Nanobody edits at a loop-rich surface of an Oceanithermus AIG2-like protein

The starting design was a 118-residue nanobody seated against loops and a short stretch of strand on its target, a gamma-glutamylcyclotransferase AIG2-like domain-containing protein from Oceanithermus. Every structure and binding outcome described here was computed rather than measured.

Target sequence: MEVAGVFAYGSLLPGERYHAVARRAGLLRRTPARLEGHRLYALPAGYPAAVPGAGAVEGELFEFRDLEAALRVLDRFEAADGLYRRVVVRVKTPAGVRRAWAYLAEAAAVARRGGVPWPSGRWRGRRA

Starting nanobody: EVQLVESGGGLVQPGGSLTLSCAASGFTVSSHLMAWYRQAPGKKRELVAAILRSGGTNYMDSVKGRFTISRDNAKNSVYLQMNSLRAEDTAVYYCARHTAGPRGTVSWGQGTLVTVSS

A model of the two together, with the target as the first chain:
């Protein structure tokens, strides 16, 4: 199964502060997606982190005109924090399971930064 | 010195309502992630609700639709409105401040007891 794109669950989502970064990276298509086996946290700095664990994280599968080029842009953006690592995950979409890159954190790193559980698993609440 | 002082706890019958208050001093509540936690006897402390610096909120599943977290920046306070209370909501409720930084920390209040009983 080829890697289809990037699973976005935080600041890159539409209406979030940094969605323009995804557009500059060549965003072509967005599909609702769910990352199971992961738990969402809110960081006091104002953005989320997903870690492996019981739960699910809601987000979107972002597909790009040129995935490798997009990853170069997104890696630079995400690297500024030093928190995230890019890993391949499986996400559920209405059209089935897809492989995607996700920017994830480790539980210990989230704890050190004062992370708080975000039980809905959805960063975009009514007013994110 | 950072202080969080909870109030508003008490004894209430099932189906009743209470409003918890958290008066903060030594920092500005709108500059931090603020949360309510609770701890029932013999249980681990669990998140109930959180409010982001941006104003975004989130709740544990069992309280969603019944509890509302809010803040009043002018009074430097955070609130938890609790409606349709159940026996399982009986706990000590704690206000918490989560800070960012190289070693993020949680500051806690001393707690306020909520008892839901017939």
């Amino acid at each position: 199964m080829e890697v289809a794109g990037v699973f976005a669950y935080g600041s890159l989502l539409p209406g979030e502060r940094y969605h323009a970064v995804a557009r500059r990276a060549g965003l072509l298509r967005r599909t609702p997606a769910r990352l199971e086996g992961h738990r969402l946290y809110a960081l006091p700095a104002g953005y989320p982190a997903a870690v492996p664990g019981a739960g699910a994280v809601e987000g979107e599968l972002f597909e790009f005109r040129d995935l490798e080029a997009a990853l170069r842009v997104l890696d630079r953006f995400e690297a500024a924090d030093g928190l995230y690592r890019r890993v391949v995950v499986r996400v559920k979409t209405p059209a089935g399971v897809r492989r995607a890159w996700a920017y994830l954190a480790e539980a210990a790193a989230v704890a050190r930064r004062g992370g708080v559980p975000w039980p809905s698993g959805r960063w975009r609440g009514r007013r994110a | 010195e950072v202080q969080l002082v909870e109030s508003g706890g008490g004894l209430v019958q099932p189906g009743g309502s209470l409003t918890l208050s958290c008066a903060a001093s030594g920092f500005t509540v709108s500059s931090h992630l603020m949360a309510w936690y609770r701890q029932a006897p013999g249980k681990k402390r669990e998140l109930v609700a959180a409010i982001l610096r941006s104003g975004g909120t989130n709740y544990m599943d069992s309280v969603k639709g019944r509890f509302t977290i809010s803040r009043d920046n002018a009074k430097n306070s955070v609130y938890l409105q609790m409606n349709s209370l159940r026996a399982e909501d009986t706990a000590v409720y704690y206000c918490a401040r989560h800070t960012a930084g190289p070693r993020g920390t949680v500051s806690w209040g001393q707690g306020t007891l909520v008892t839901v009983s017939s």

Residues are numbered sequentially along each chain, without an antibody scheme. Binder Leu33 in CDR1 rested on target Ala42, Pro44 and Val116, and framework Leu47 on target Val116, Pro117 and Pro119. In CDR2, Leu52 lay against target Trp118 and Trp123, while Arg53 and Asn58 hydrogen-bonded to target Ala45 and Ser120, respectively. In CDR3, His98 and Gly104 bonded to the target backbone at Gly114 and Arg112, and Ala100 met target Pro44 and Ala45.

Design 1. The edits p.Gly56His/p.Asn58Ile/p.Gly104Tyr were predicted to be detrimental to binding, relative to the start. Binder Gly56 had grazed target Trp118, and isoleucine could not reproduce the side-chain hydrogen bonding of binder Asn58. No reliable pose emerged, however, so no single edit could be blamed.

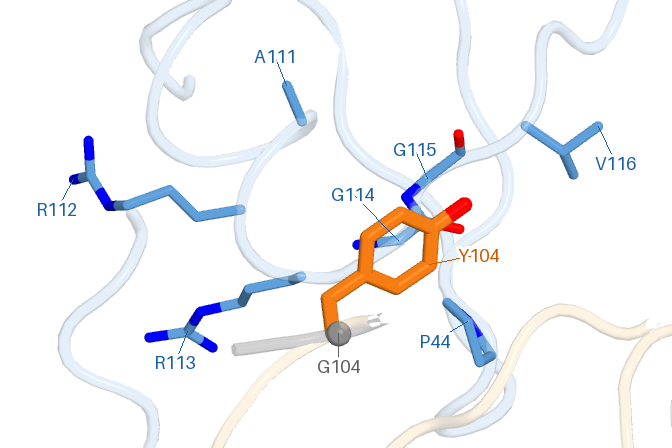
The p.Gly104Tyr edit, overlaid on the earlier pose near target Arg112 to Val116, with the old side chain gray, the new one orange and target residues blue. The close-ups each come from a single predicted structure, whose polar contacts are dashed; the text follows the consensus of the predictions, so the two can differ.

Design 2. In the model, p.Ser54Asp/p.Gly56Asn seemed favorable to binding, and this design became the current lead. Binder Asn56 settled against target Trp118, which glycine had only brushed. Position 54 made no consistent contact as either serine or aspartate, and the two contributions were not separated.

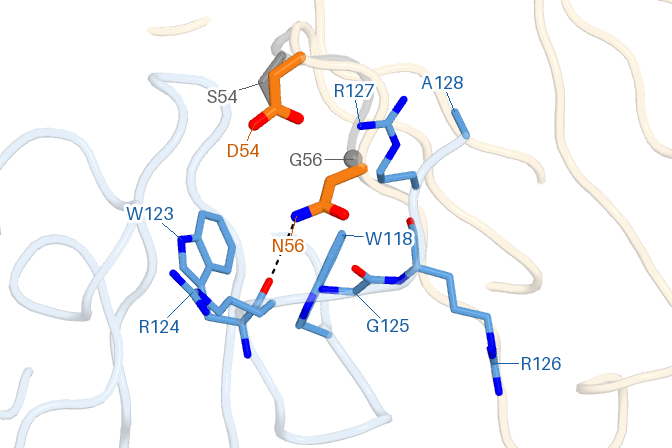
The p.Ser54Asp/p.Gly56Asn edits with target Trp118 and Trp123 to Ala128.

Design 3. Modelling of p.Asn56Gly/p.Asn58Ser indicated improved binding, and both edits were carried forward. Binder Ser58 stayed on target Trp118 without the hydrogen bonds to Ser120, and Gly56 made only light contact. Meanwhile, binder Asp54 gained salt bridges to target Arg126 and Arg127. Removing the side chain at 56 plausibly let the carboxylate reach these positive charges.

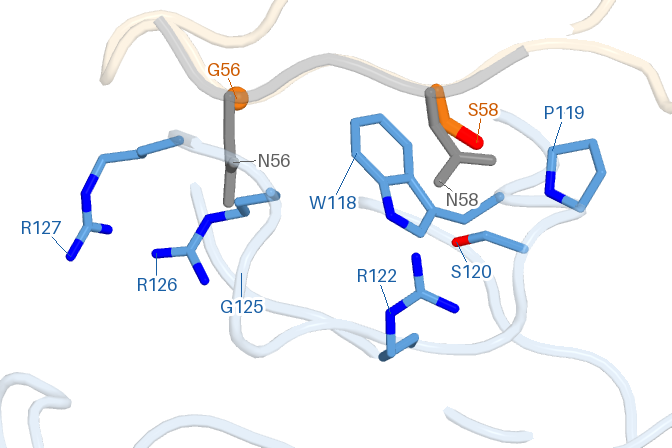
The p.Asn56Gly/p.Asn58Ser edits with target Trp118, Ser120, Arg126 and Arg127.

Design 4. The computed interface for p.Gly56Val/p.Thr99Leu was far worse than that of the current lead. Binder Gly56 had skimmed target Trp118, Arg126 and Arg127, and binder Thr99 had skimmed target Pro44. The variant could not be placed reliably. Branched valine may have crowded the arginine loop, although the leucine could also have contributed.

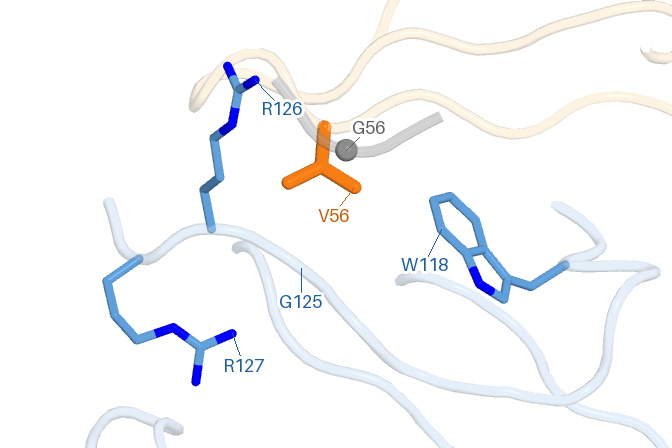
The p.Gly56Val edit beside target Trp118, Arg126 and Arg127.

Design 5. With p.Asp54Gln/p.Gly104Tyr, predicted binding moved sharply downward. Neutral Gln54 lost both salt bridges and only brushed target Gly46 and Arg127. Binder Tyr104 lay along target Arg112, Arg113 and Gly114, but lacked glycine's backbone hydrogen bond to Arg112. The added packing apparently did not repay the polar losses.

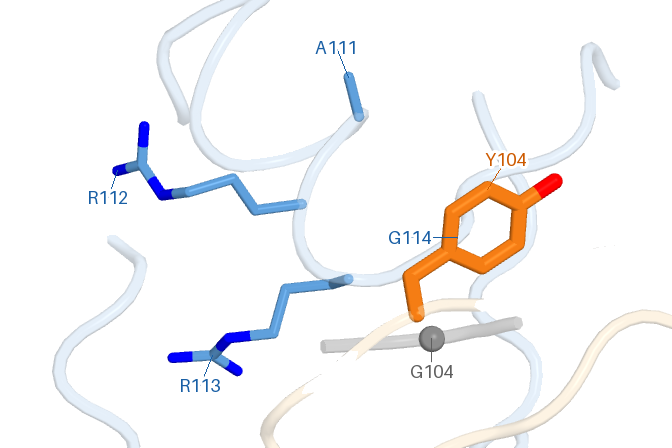
The p.Gly104Tyr edit with target Ala111 to Gly114.

Design 6. The predicted affinity of the p.Gly56Asn variant came out far behind the current lead. Binder Asn56 scarcely reached target Trp118, and binder Asp54 lost its salt bridges to target Arg126 and Arg127. This isolated edit suggested that glycine mattered by leaving room, or backbone freedom, for the neighboring charges to pair.

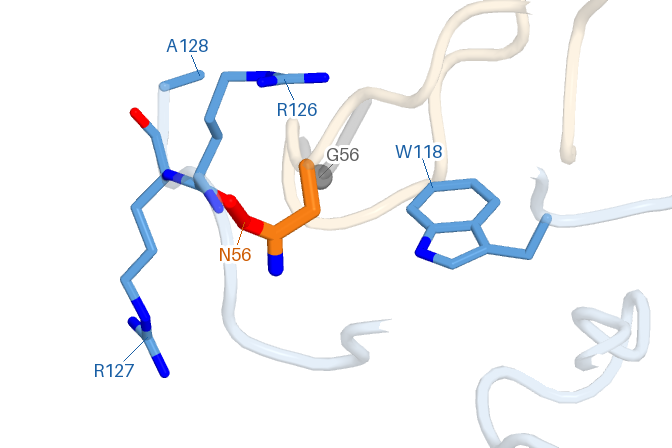
The p.Gly56Asn edit near target Trp118, Arg126 and Arg127.

Design 7. The edits p.Ser58Asn/p.Gly101Asn/p.Pro102Asn were predicted to benefit binding, and this design became the current lead. Binder Asn58 recovered its hydrogen bonds to target Ser120. Binder Asn102 bonded to target Arg113, which proline had only grazed, while position 101 remained peripheral. Binder Arg103 also gained a backbone bond to target Arg112, so several changes could have shared the credit.

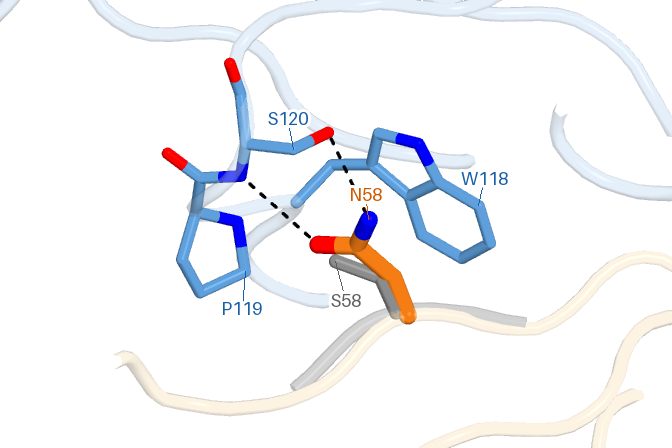
The p.Ser58Asn edit with target Trp118, Pro119 and Ser120.

Design 8. Placed in the current lead, p.Gly56Ser/p.Ala100Glu seemed strongly unfavorable to modelled binding. Binder Ser56 gained packing on target Trp118 and a hydrogen bond to Arg124, but binder Thr57 and Asn102 lost their bonds to target Arg126 and Arg113. Binder Glu100 kept alanine's contacts with target Pro44 and Ala45. Either a shifted CDR2 or a charge against nonpolar residues could have been responsible.

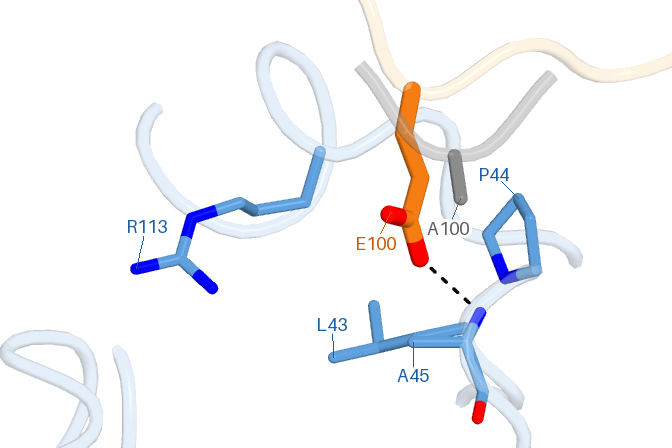
The p.Ala100Glu edit with target Pro44, Ala45 and Arg113.

Design 9. Modelling of p.Leu52Ile indicated essentially unaltered binding, and leucine was retained. Both isomers rested against target Trp118 and Trp123, suggesting that this aromatic patch accepted either branching pattern in an aliphatic side chain of that size.

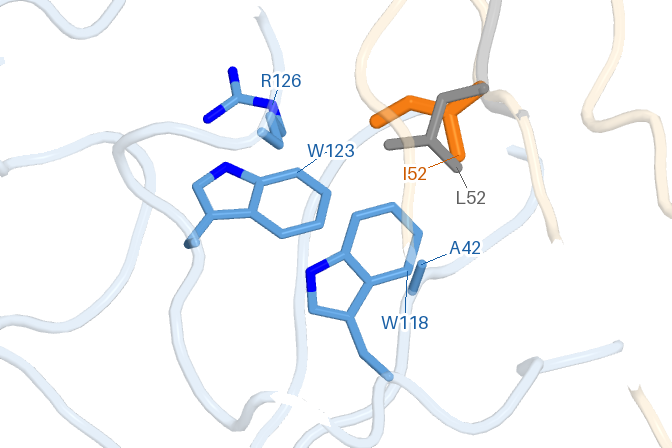
The p.Leu52Ile edit beside target Trp118 and Trp123.

Design 10. The predicted interface for p.Arg53Pro/p.Asp54Ser/p.Asn58Gly was much poorer than that of the current lead. In order, the edits removed a hydrogen bond to the target Ala45 backbone, the salt bridge to target Arg126 and the bonds to target Ser120. Binder Thr57, Asn102 and Arg103 lost hydrogen bonds too, suggesting a wider disturbance.

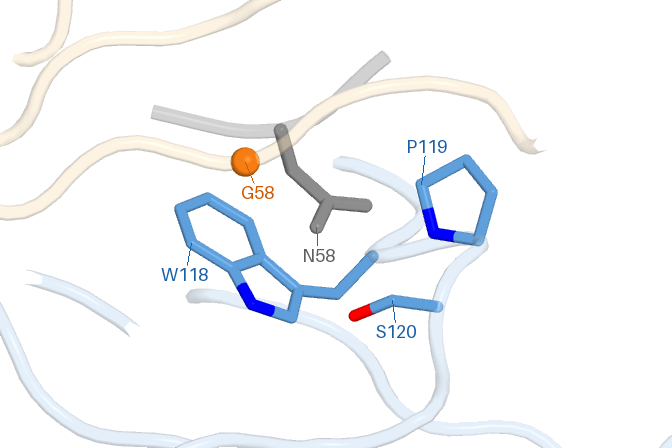
The p.Asn58Gly edit with target Trp118, Pro119 and Ser120.

Design 11. With p.Leu33Tyr/p.Thr57Ile/p.Asn58Trp, expected binding fell steeply. No dependable pose remained. The original residues had supplied packing around target Pro44 and hydrogen bonds to target Arg126 and Ser120; bulkier replacements may not have fitted these sites.

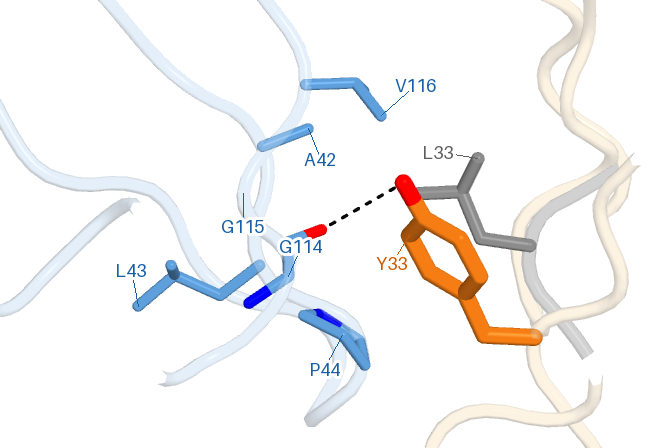
The p.Leu33Tyr edit among target Ala42, Pro44 and Val116.

Design 12. The computed affinity of the p.Thr57Leu variant trailed the current lead by a wide margin. The backbone bond to target Arg126 survived, yet binder Leu33 lost target Ala42, and binder Asn58 lost its bond to the target Ser120 backbone. Threonine may therefore have helped indirectly, by keeping the binding face aligned.

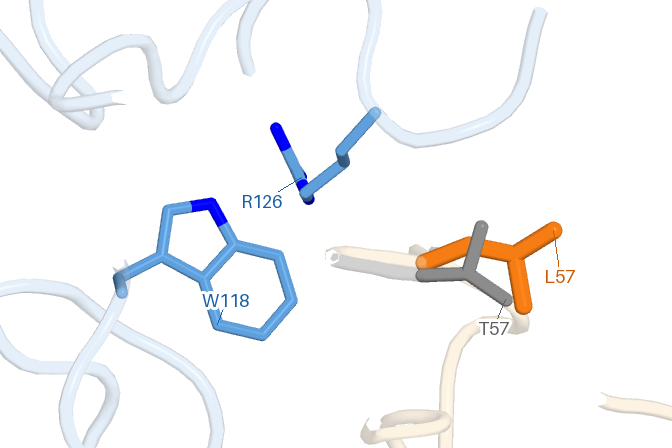
The p.Thr57Leu edit with target Trp118 and Arg126.

Design 13. The edits p.Leu33Tyr/p.Gly104Val were predicted to be highly detrimental to binding. The model found no convincing placement. Tyrosine may have been too large for leucine's site on target Ala42, Pro44 and Val116, or valine may have hindered the backbone approach that glycine made to target Arg112.

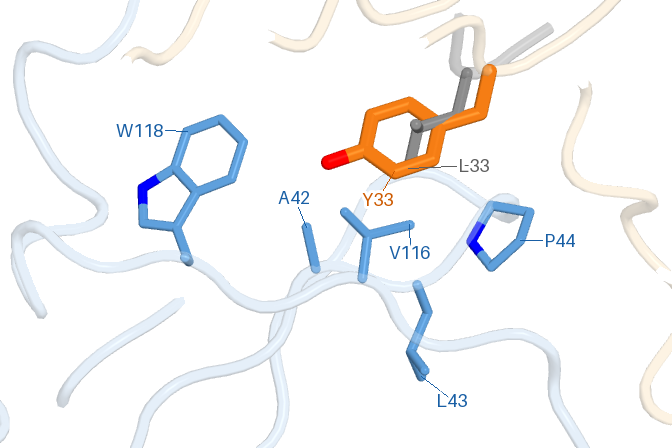
The p.Leu33Tyr edit with target Ala42, Pro44, Val116 and Trp118.

Design 14. In the model, p.His98Met seemed unfavorable to binding. Methionine lay against target Pro44 and Val116 just as histidine had, so the contacts did not explain the decline.

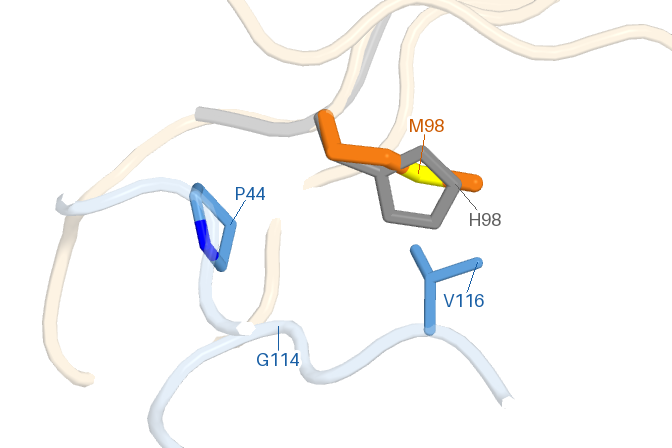
The p.His98Met edit near target Pro44, Gly114 and Val116.

Design 15. Modelling of p.Asp54Ser/p.Asn58Gly indicated severely impaired binding. The salt bridge to target Arg126 and the bonds to target Ser120 disappeared, and little contact remained between binder position 58 and target Trp118. This pair thus sufficed for a large loss without the proline of design 10.

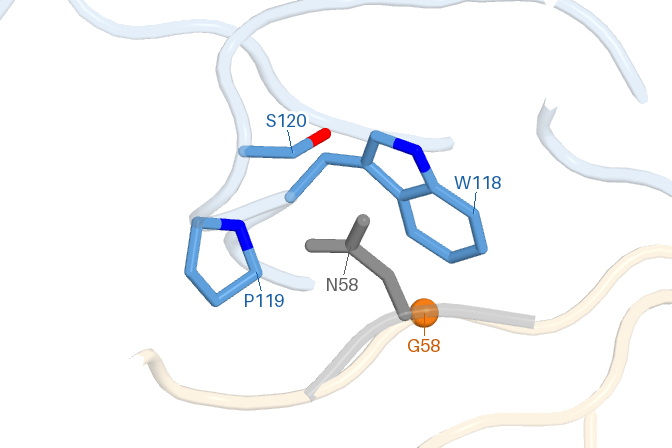
The p.Asn58Gly edit beside target Trp118 to Ser120.

Design 16. The computed interface for p.Asn101Trp/p.Asn102Tyr was about equal to that of the current lead, which was kept. Binder Trp101 found no stable partner, and Tyr102 gave up the bond to target Arg113, merely brushing Arg112. Tolerance of two large rings suggested that this part of CDR3 faced mostly solvent.

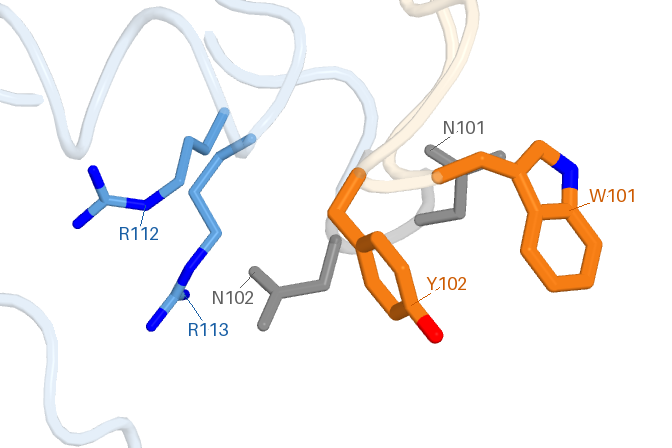
The p.Asn101Trp/p.Asn102Tyr edits with target Arg112 and Arg113.

Design 17. With p.Asn58Gln, predicted binding moved downward. Glutamine touched target Trp118, Pro119 and Ser120 and still hydrogen-bonded to that serine, but no longer to its backbone. The extra methylene probably carried the amide out of register.

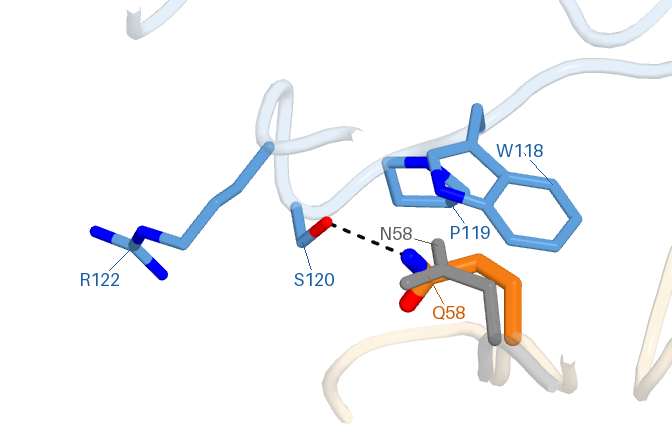
The p.Asn58Gln edit with target Trp118, Pro119, Ser120 and Arg122.

Design 18. The predicted affinity of the p.Asn102Pro variant came out ahead, and the edit was kept. Proline lost the bond to target Arg113 and made no lasting contact. Binder Ala50 gained packing on target Val116, while binder His98 and Ala100 left target Pro44. Proline may have favored a better CDR3 shape, although the contacts alone did not establish why.

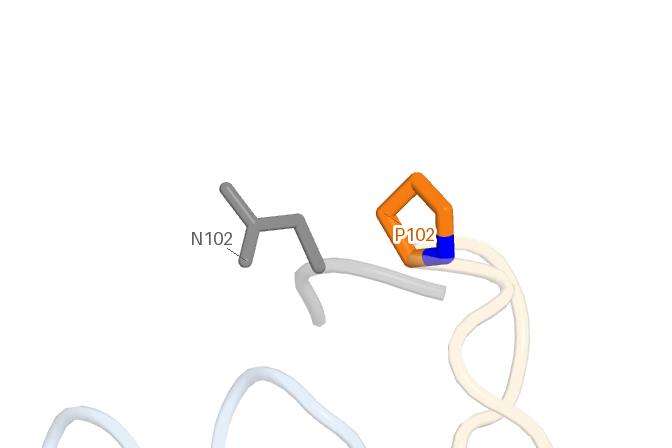
The p.Asn102Pro edit, with the earlier binder overlaid on the new pose and no target residue near enough to draw.

Design 18 was the best overall, with predicted binding far better than that of the start. After the reversions, its only net edits were p.Ser54Asp/p.Gly101Asn, and its interface was modelled with confidence.

Final nanobody: EVQLVESGGGLVQPGGSLTLSCAASGFTVSSHLMAWYRQAPGKKRELVAAILRDGGTNYMDSVKGRFTISRDNAKNSVYLQMNSLRAEDTAVYYCARHTANPRGTVSWGQGTLVTVSS

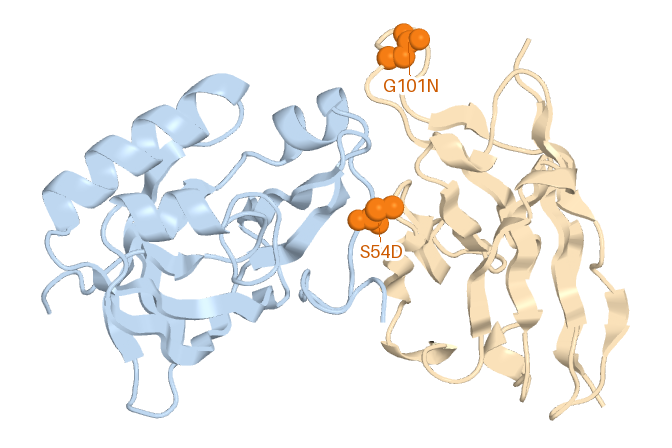
The final complex, with the target pale blue, the binder pale orange and the p.Ser54Asp/p.Gly101Asn side chains as orange spheres.

The predictions favored a nonpolar core bordered by precisely placed polar groups. Binder Leu33, Leu47, Ala50 and His98 surrounded target Val116, and either leucine or isoleucine at binder position 52 suited target Trp118 and Trp123. The preferred CDR2 had Asp54 facing target Arg126 and Arg127, Gly56 apparently permitting that approach, threonine at 57, and the short amide of Asn58 reaching target Ser120. In CDR3, positions 101 and 102 tolerated bulk, and proline was preferred to asparagine at 102. The predictions disfavored added side chains at binder position 56, leucine at 57, glutamine at 58 and methionine at 98. Removing the charge at 54, adding one at 100, or enlarging 33 or 104 also accompanied poorer predicted binding, although those edits were tested only in combinations.